Refining an antibody Fv against a DUF6883 domain-containing protein

The site on this DUF6883 domain-containing protein from Planctomycetota posed a problem of mixed charge. Lysines and arginines lay among aspartates and glutamates, interrupted by aromatic and aliphatic side chains. On such a surface, a charge that attracts one residue can repel its neighbor, and a polar group buried without a partner loses its water for no return.

Target sequence: MPIPDAERAVVDDAKVRDYLLNLGHPDGGSKAIWFHSLGYTRDDWHYLAADLLAIAMNCDGFDTETTRFGVKYKASGSVGRPNHYPGLVRTVWIVEDNDPPRLVTAYPDDKQ

Starting Fv: VH: QITLKESGPTLVKPTQTLTLTCTVSGFDLSKKHMHWIRQPPGKALEWLGVILSNGDTDYNAAFMSRLTITKDNSKNQVVLTMNNMDPVDTATYYCARATRSSRGNVYWGQGTLVTVSS VL: DIQMTQSPSSLSASVGDRVTITCKASQDVEFDLAWYQQKPGKAPKLLIYDATMRHTGVPDRFSGSGYGTDFTFTISSLQPEDIATYFCQQMDDDNVTFGQGTKLEIK

Numbering runs sequentially along each chain rather than by an antibody scheme, and binder residues are labeled heavy or light. All structures and effects on binding were computed predictions, not measurements. Each variant was built on, and compared with, the best design so far, called the incumbent.

1. Light D32Y+V96W introduced aromatic rings in CDR-L1 and CDR-L3. Light D32 had formed a salt bridge with target K72, and light V96 had grazed target F69. The variant's affinity was estimated to be far lower than that of the incumbent, and it was dropped. No reliable placement on the target emerged. The lost charge pair or the added bulk could have been responsible.

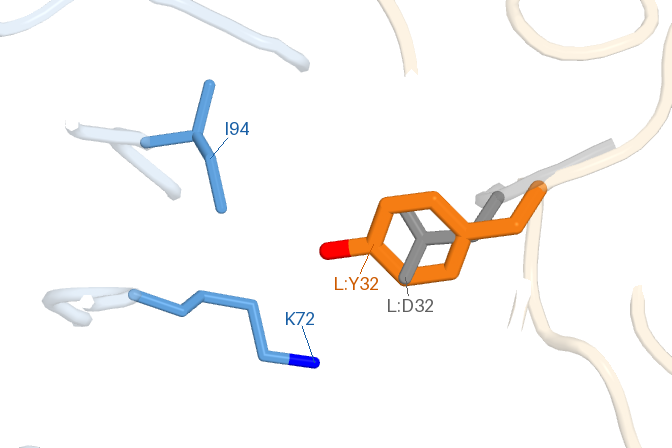
Light D32Y near target K72 and I94, with the old side chain in gray, the new one in orange and target residues in blue. In every panel, a dashed line is a polar contact in that particular model; some don't hold up in repeat predictions, and the text doesn't count them.

2. Light E30M+D94Q removed two negative charges. Light E30 had bridged to target K72 and K74 while lying near the like-charged target E65, and light D94 had only brushed target R68. In the prediction, the pair seemed strongly unfavorable to binding and was set aside. The complex was too uncertain to reveal new contacts. Losing the lysine bridges may have outweighed any relief from repulsion, although the substitutions were not separated.

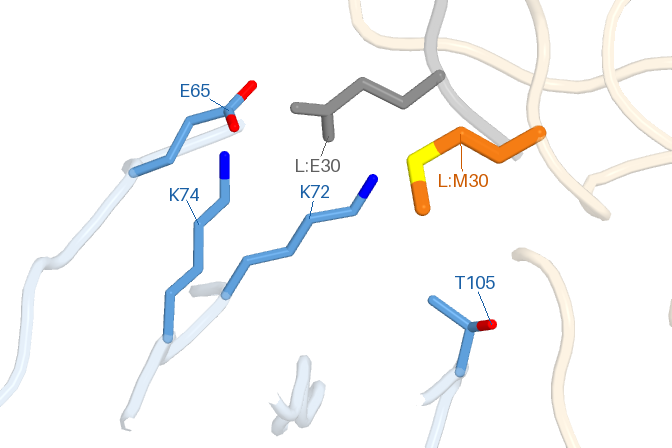
Light E30M with target E65, K72, K74 and T105.

3. Light D94E lengthened the CDR-L3 acid that had just reached target R68. This binder was expected to bind about as avidly as the incumbent, which stayed in place. The glutamate lay against target R68 and formed a salt bridge with it. An exposed ion pair often earns little once desolvation and lost flexibility are paid for, which may have been the case here.

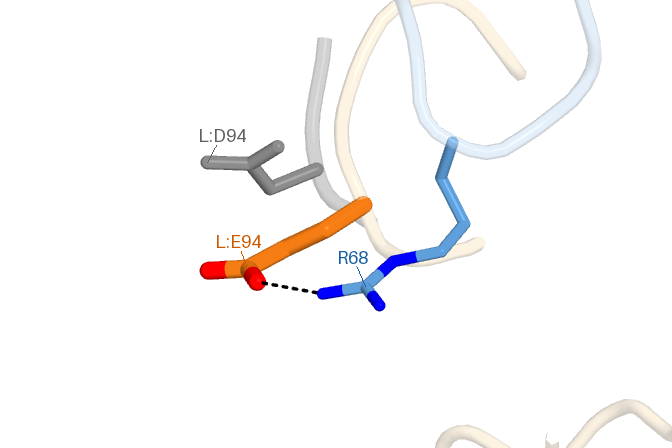
Light D94E beside target R68.

4. Light T52I+D94N changed CDR-L2 and CDR-L3. Light T52 had rested against target Y19, H25 and D27, with a backbone hydrogen bond to that histidine, while light D94 had skimmed target R68. The variant showed greatly reduced predicted binding and was discarded. Its binding geometry could not be established. Isoleucine may have been too large for the space, or the lost negative charge may have mattered.

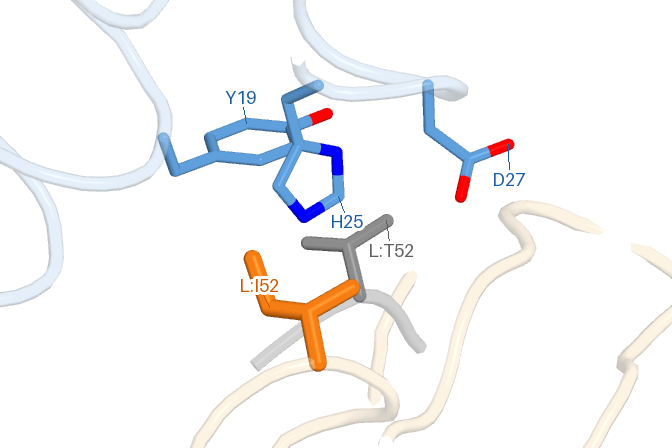
Light T52I among target Y19, H25 and D27.

5. Heavy R100N + light D94Y altered both third CDRs. Heavy R100 had contacted target T67, K72 and I94, despite sharing the lysine's charge, and had hydrogen-bonded to target T67 and, through backbone, E96. Light D94 had scarcely met target R68. With both in place, the modelled binder appeared to underperform the incumbent and was not kept. Heavy N100 lay against target D99, and light Y94 against target R68. Heavy T99 and S101 lost their hydrogen bonds to the target, while heavy R103 came near target K72, I94 and E96. This rearrangement suggested that heavy R100 had helped position CDR-H3, though the tyrosine's share was unknown.

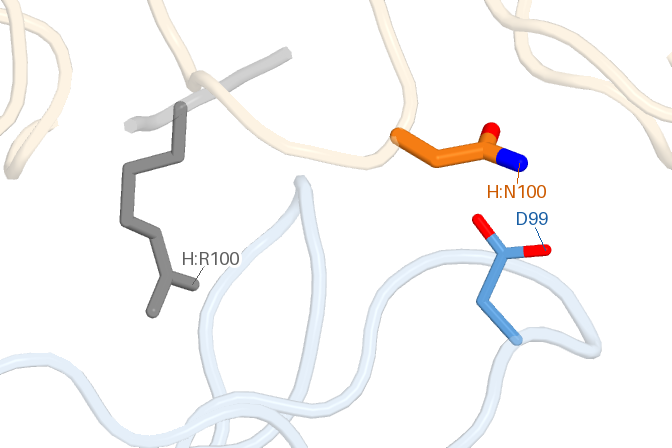
Heavy R100N with target D99, the old binder laid onto the new pose.

6. Heavy K31D + light M91F reversed a charge in CDR-H1 and added a ring in CDR-L3. Heavy K31 had been at the fringe of target D97 and N98, and light M91 had leaned on target F69. Affinity was estimated to be close to that of the incumbent, which was retained. Heavy D31 hydrogen-bonded to target N98, but light F91 made only glancing contact with target F69. A gain may have offset a loss, or neither may have mattered much.

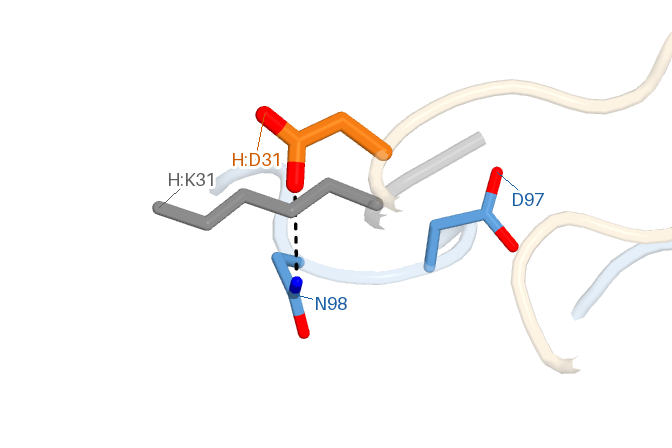
Heavy K31D near target D97 and N98.

7. Heavy D58N + light T52V changed the chemistry of both second CDRs while nearly preserving shape. Heavy D58 had lain against target R68, and light T52 against target Y19, H25 and D27. The pair was computed to be favorable to binding, and this variant became the incumbent. Both positions kept their contacts, including the backbone hydrogen bond to target H25, so contacts alone did not explain the gain. Valine may have suited the neighboring rings by replacing a hydroxyl with a methyl without isoleucine's extra bulk, but the asparagine could equally have contributed.

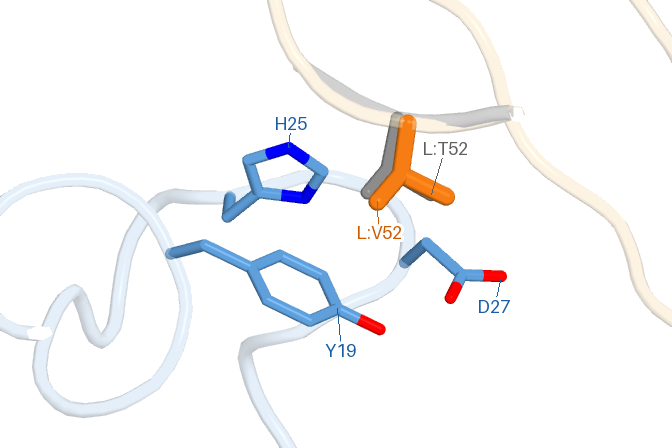
Light T52V with target Y19, H25 and D27.

8. Heavy S101T + light D50E added a carbon to each side chain. In the new incumbent, heavy S101 had brushed target I94, and light D50 had formed a salt bridge with target K15. This binder was expected to bind less avidly than the incumbent and was dropped. Heavy T101 met target I94 and hydrogen-bonded to target R102 and, through backbone, E96. Light E50 bridged to target K15 and R102. Elsewhere, however, light D92 lost its salt bridge to target K72, and heavy K32 its packing against target D97. The local gains may have come at the expense of the overall fit.

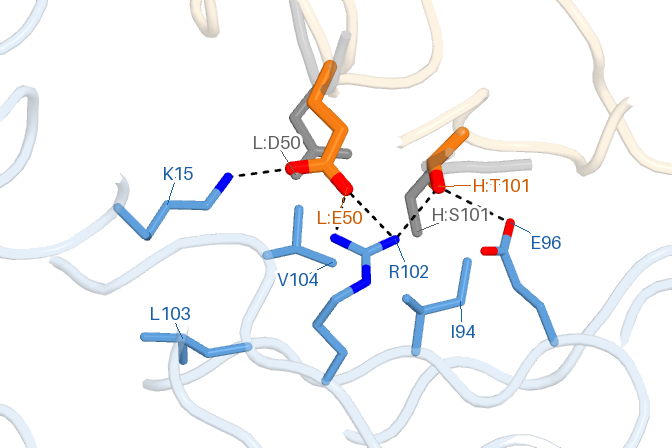
Heavy S101T + light D50E with target K15, I94, E96, R102, L103 and V104.

9. Light M53D put an acid in CDR-L2 where methionine had nestled against target A14, K15 and Y19. The variant showed sharply reduced binding in the prediction and was rejected. Light D53 formed a salt bridge with target K15, but gave up the packing and sat near the like-charged target D12. The light V52 backbone bond to target H25 and the light D92 bridge to target K72 also disappeared. This helical patch apparently valued nonpolar coverage above another ion pair.

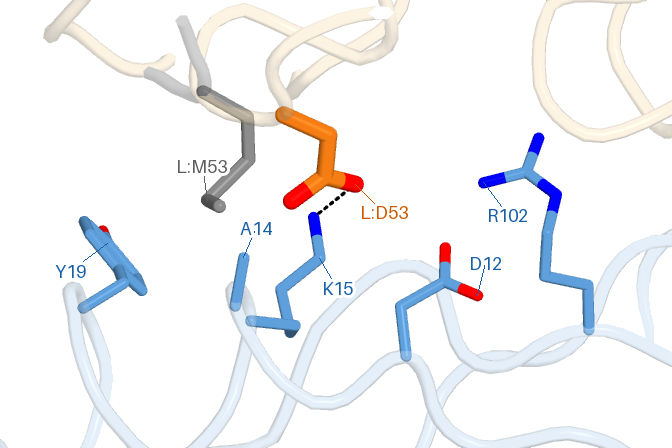
Light M53D with target D12, A14, K15, Y19 and R102.

10. Light D32V+D94V replaced two acids with branched hydrocarbons. Light D32 had paired with target K72, while light D94, in this incumbent, had lain against target R68 and hydrogen-bonded to its backbone. With the valines in place, the binder was predicted to fall far short of the incumbent and was discarded. No trustworthy arrangement of the complex was found. Valine side chains could supply neither polar interaction, a plausible cause that could not be pinned on either position.

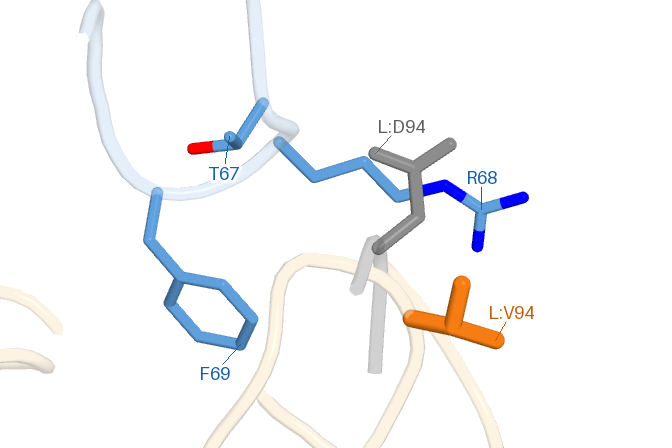
Light D94V near target T67, R68 and F69.

11. Light D50V, made alone, removed the CDR-L2 carboxylate that had paired with target K15. The variant's affinity was estimated to be far below that of the incumbent, which stood. Its position on the target was too uncertain to interpret. The loss belonged to this one substitution, and probably reflected a need for negative charge beside target K15 and R102.

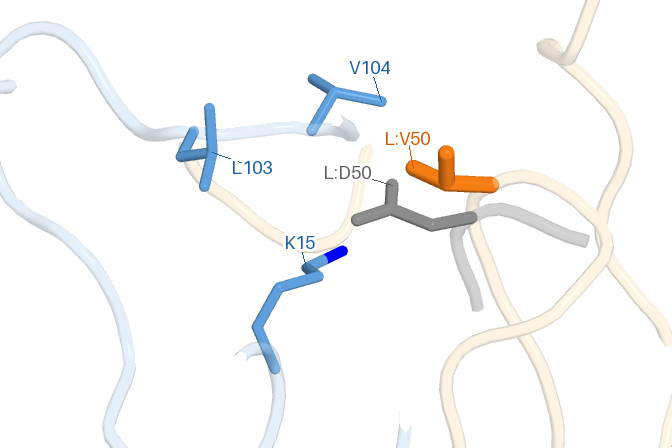
Light D50V with target K15, L103 and V104, the variant laid onto the earlier design's pose.

12. Heavy T99R placed a long cation in CDR-H3, where threonine had only lightly met target E96 and D97. In the model, the substitution seemed unfavorable to binding, and it was not adopted. Heavy R99 lay against target E96 and D99 and formed salt bridges with both, so the contacts did not account for the result. The cost of confining and desolvating an arginine may have exceeded the return.

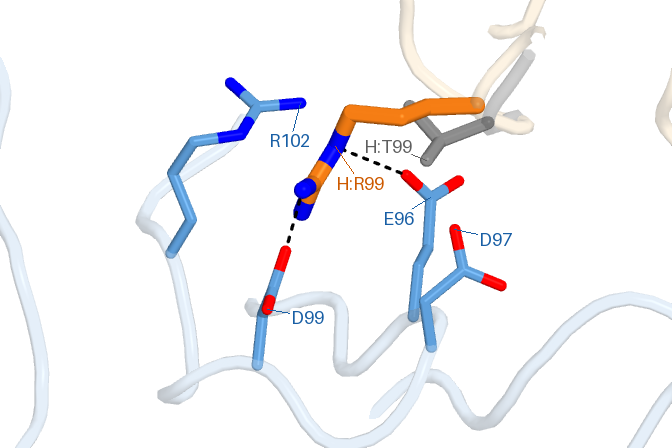
Heavy T99R with target E96, D97, D99 and R102.

13. Light D32Y, now on its own, again replaced the aspartate that had bridged to target K72. This binder was expected to bind far less avidly than the incumbent and was set aside. The tyrosine settled against target I94 and V104, while light V52 lost its backbone bond to target H25 and light M53 parted from target Y19. New hydrophobic contact apparently could not replace the salt bridge, in keeping with both earlier variants that lacked this aspartate.

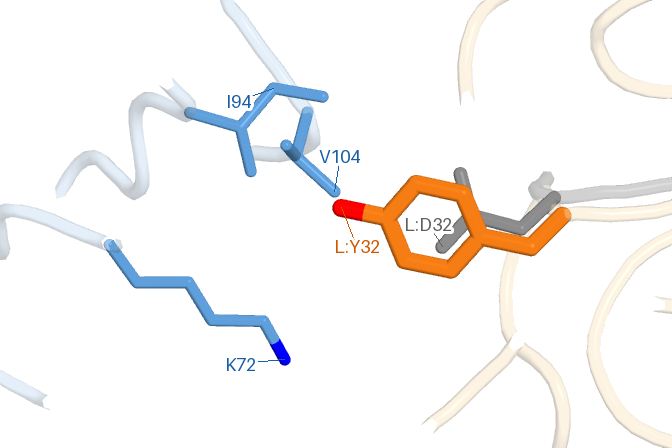
Light D32Y with target K72, I94 and V104, the old binder laid onto the new pose.

14. Heavy H33M+S53R changed CDR-H1 and CDR-H2. Heavy H33 had contacted target F69 and D97 and hydrogen-bonded to both, whereas heavy S53 had hardly reached target N98. The variant showed improved predicted binding and became the incumbent. Heavy M33 gave up the histidine's side-chain hydrogen bonds but kept its packing and the backbone bond to target D97. Heavy R53 also lay against that aspartate, and heavy W47 in the framework gained contact with target F69. A snugger enclosure of the phenylalanine, added positive charge by the acidic loop, or both may have helped.

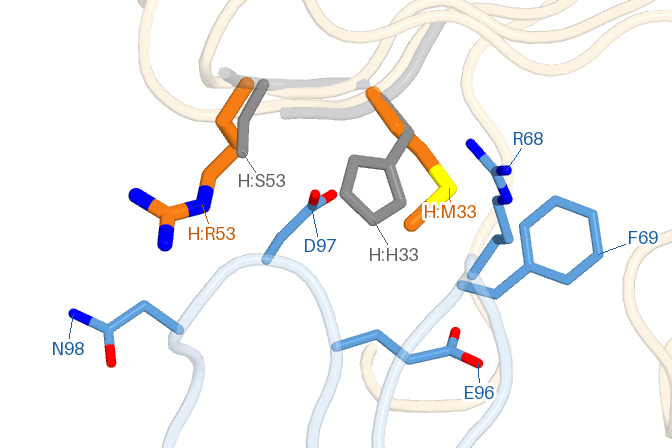
Heavy H33M+S53R with target R68, F69, E96, D97 and N98.

15. Light F31Y added a hydroxyl to the CDR-L1 ring that had rested on target V104 and T105. With tyrosine in place, the modelled binder appeared to outbind the incumbent and replaced it. Light Y31 stayed against target T105 and exchanged its packing with target V104 for a hydrogen bond to target K31. Light S63 gained contact with target P26, and light V52 lost contact with target D27. The likely benefit was a polar partner reached from an already seated ring.

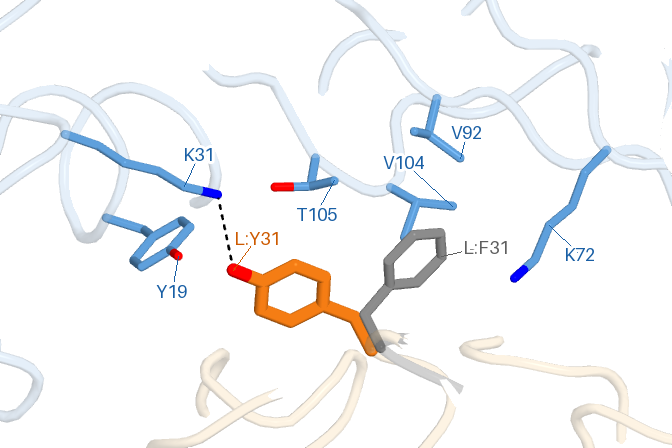
Light F31Y with target Y19, K31, K72, V92, V104 and T105.

16. Heavy K32R + light Y31F exchanged one cation for another and removed that hydroxyl. Heavy K32 had lain against target D97 and bridged to target D99, while light Y31 had engaged target K31 and T105. Affinity was estimated to be lower than that of the incumbent, which was retained. Heavy R32 reproduced the lysine's contacts. Light F31 returned to target V104 but lost the hydrogen bond to target K31. Given the preceding variant, that loss was the likelier cause, although the arginine was never tested alone.

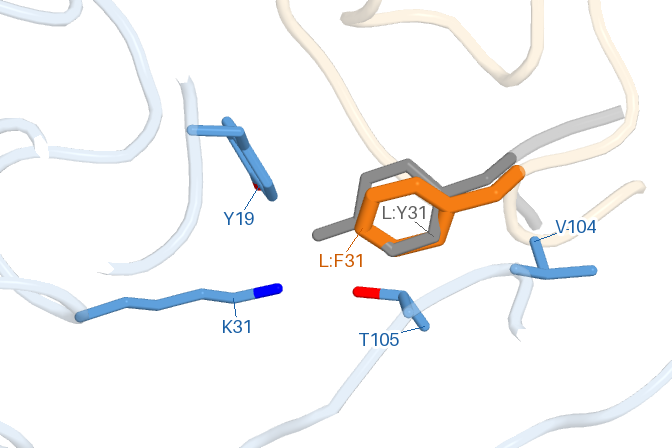
Light Y31F with target Y19, K31, V104 and T105.

The best design overall was variant 15, carrying heavy H33M+S53R+D58N and light F31Y+T52V. It was predicted to bind far better than the starting Fv, and its interface was modelled with confidence.

Final Fv: VH: QITLKESGPTLVKPTQTLTLTCTVSGFDLSKKMMHWIRQPPGKALEWLGVILRNGDTNYNAAFMSRLTITKDNSKNQVVLTMNNMDPVDTATYYCARATRSSRGNVYWGQGTLVTVSS VL: DIQMTQSPSSLSASVGDRVTITCKASQDVEYDLAWYQQKPGKAPKLLIYDAVMRHTGVPDRFSGSGYGTDFTFTISSLQPEDIATYFCQQMDDDNVTFGQGTKLEIK

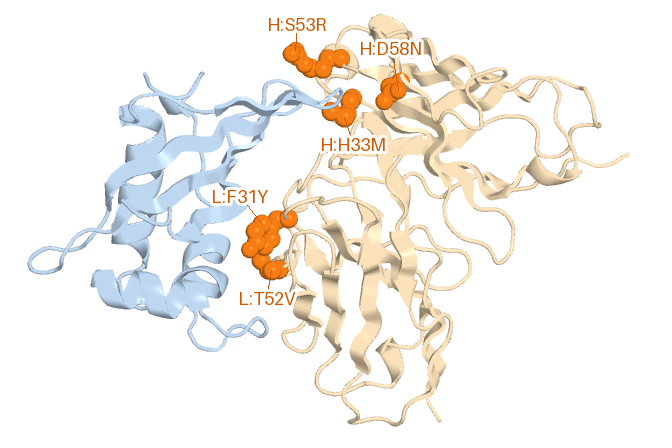
The whole final complex, with the target in pale blue, the binder in pale orange and side chains that differ from the start as orange spheres.

The predictions favored light-chain acids facing the target's basic residues: light E30, D32 and D92 around target K72, and light D50 beside target K15 and R102. Single substitutions gave the clearest support for light D32 and D50. They also favored nonpolar light M53 against target A14, K15 and Y19, and light Y31, whose hydroxyl reached target K31. Compact light V52 and neutral heavy N58 were favored as a pair.

Target F69 was enclosed by heavy M33, H35, W47 and V50 with light M91 and V96, a largely nonpolar lining. Basic heavy K32, R53 and R100 faced the target's acidic loop from E96 to D99, and heavy R103 paired with target D12, although none of these was tested alone. The predictions argued against stripping the light-chain acids, putting an acid at light 53 or adding arginine at heavy 99. Extra salt bridges alone did not raise predicted affinity, and the favored designs kept the central charge pairs while adjusting the packing and hydrogen bonds around them.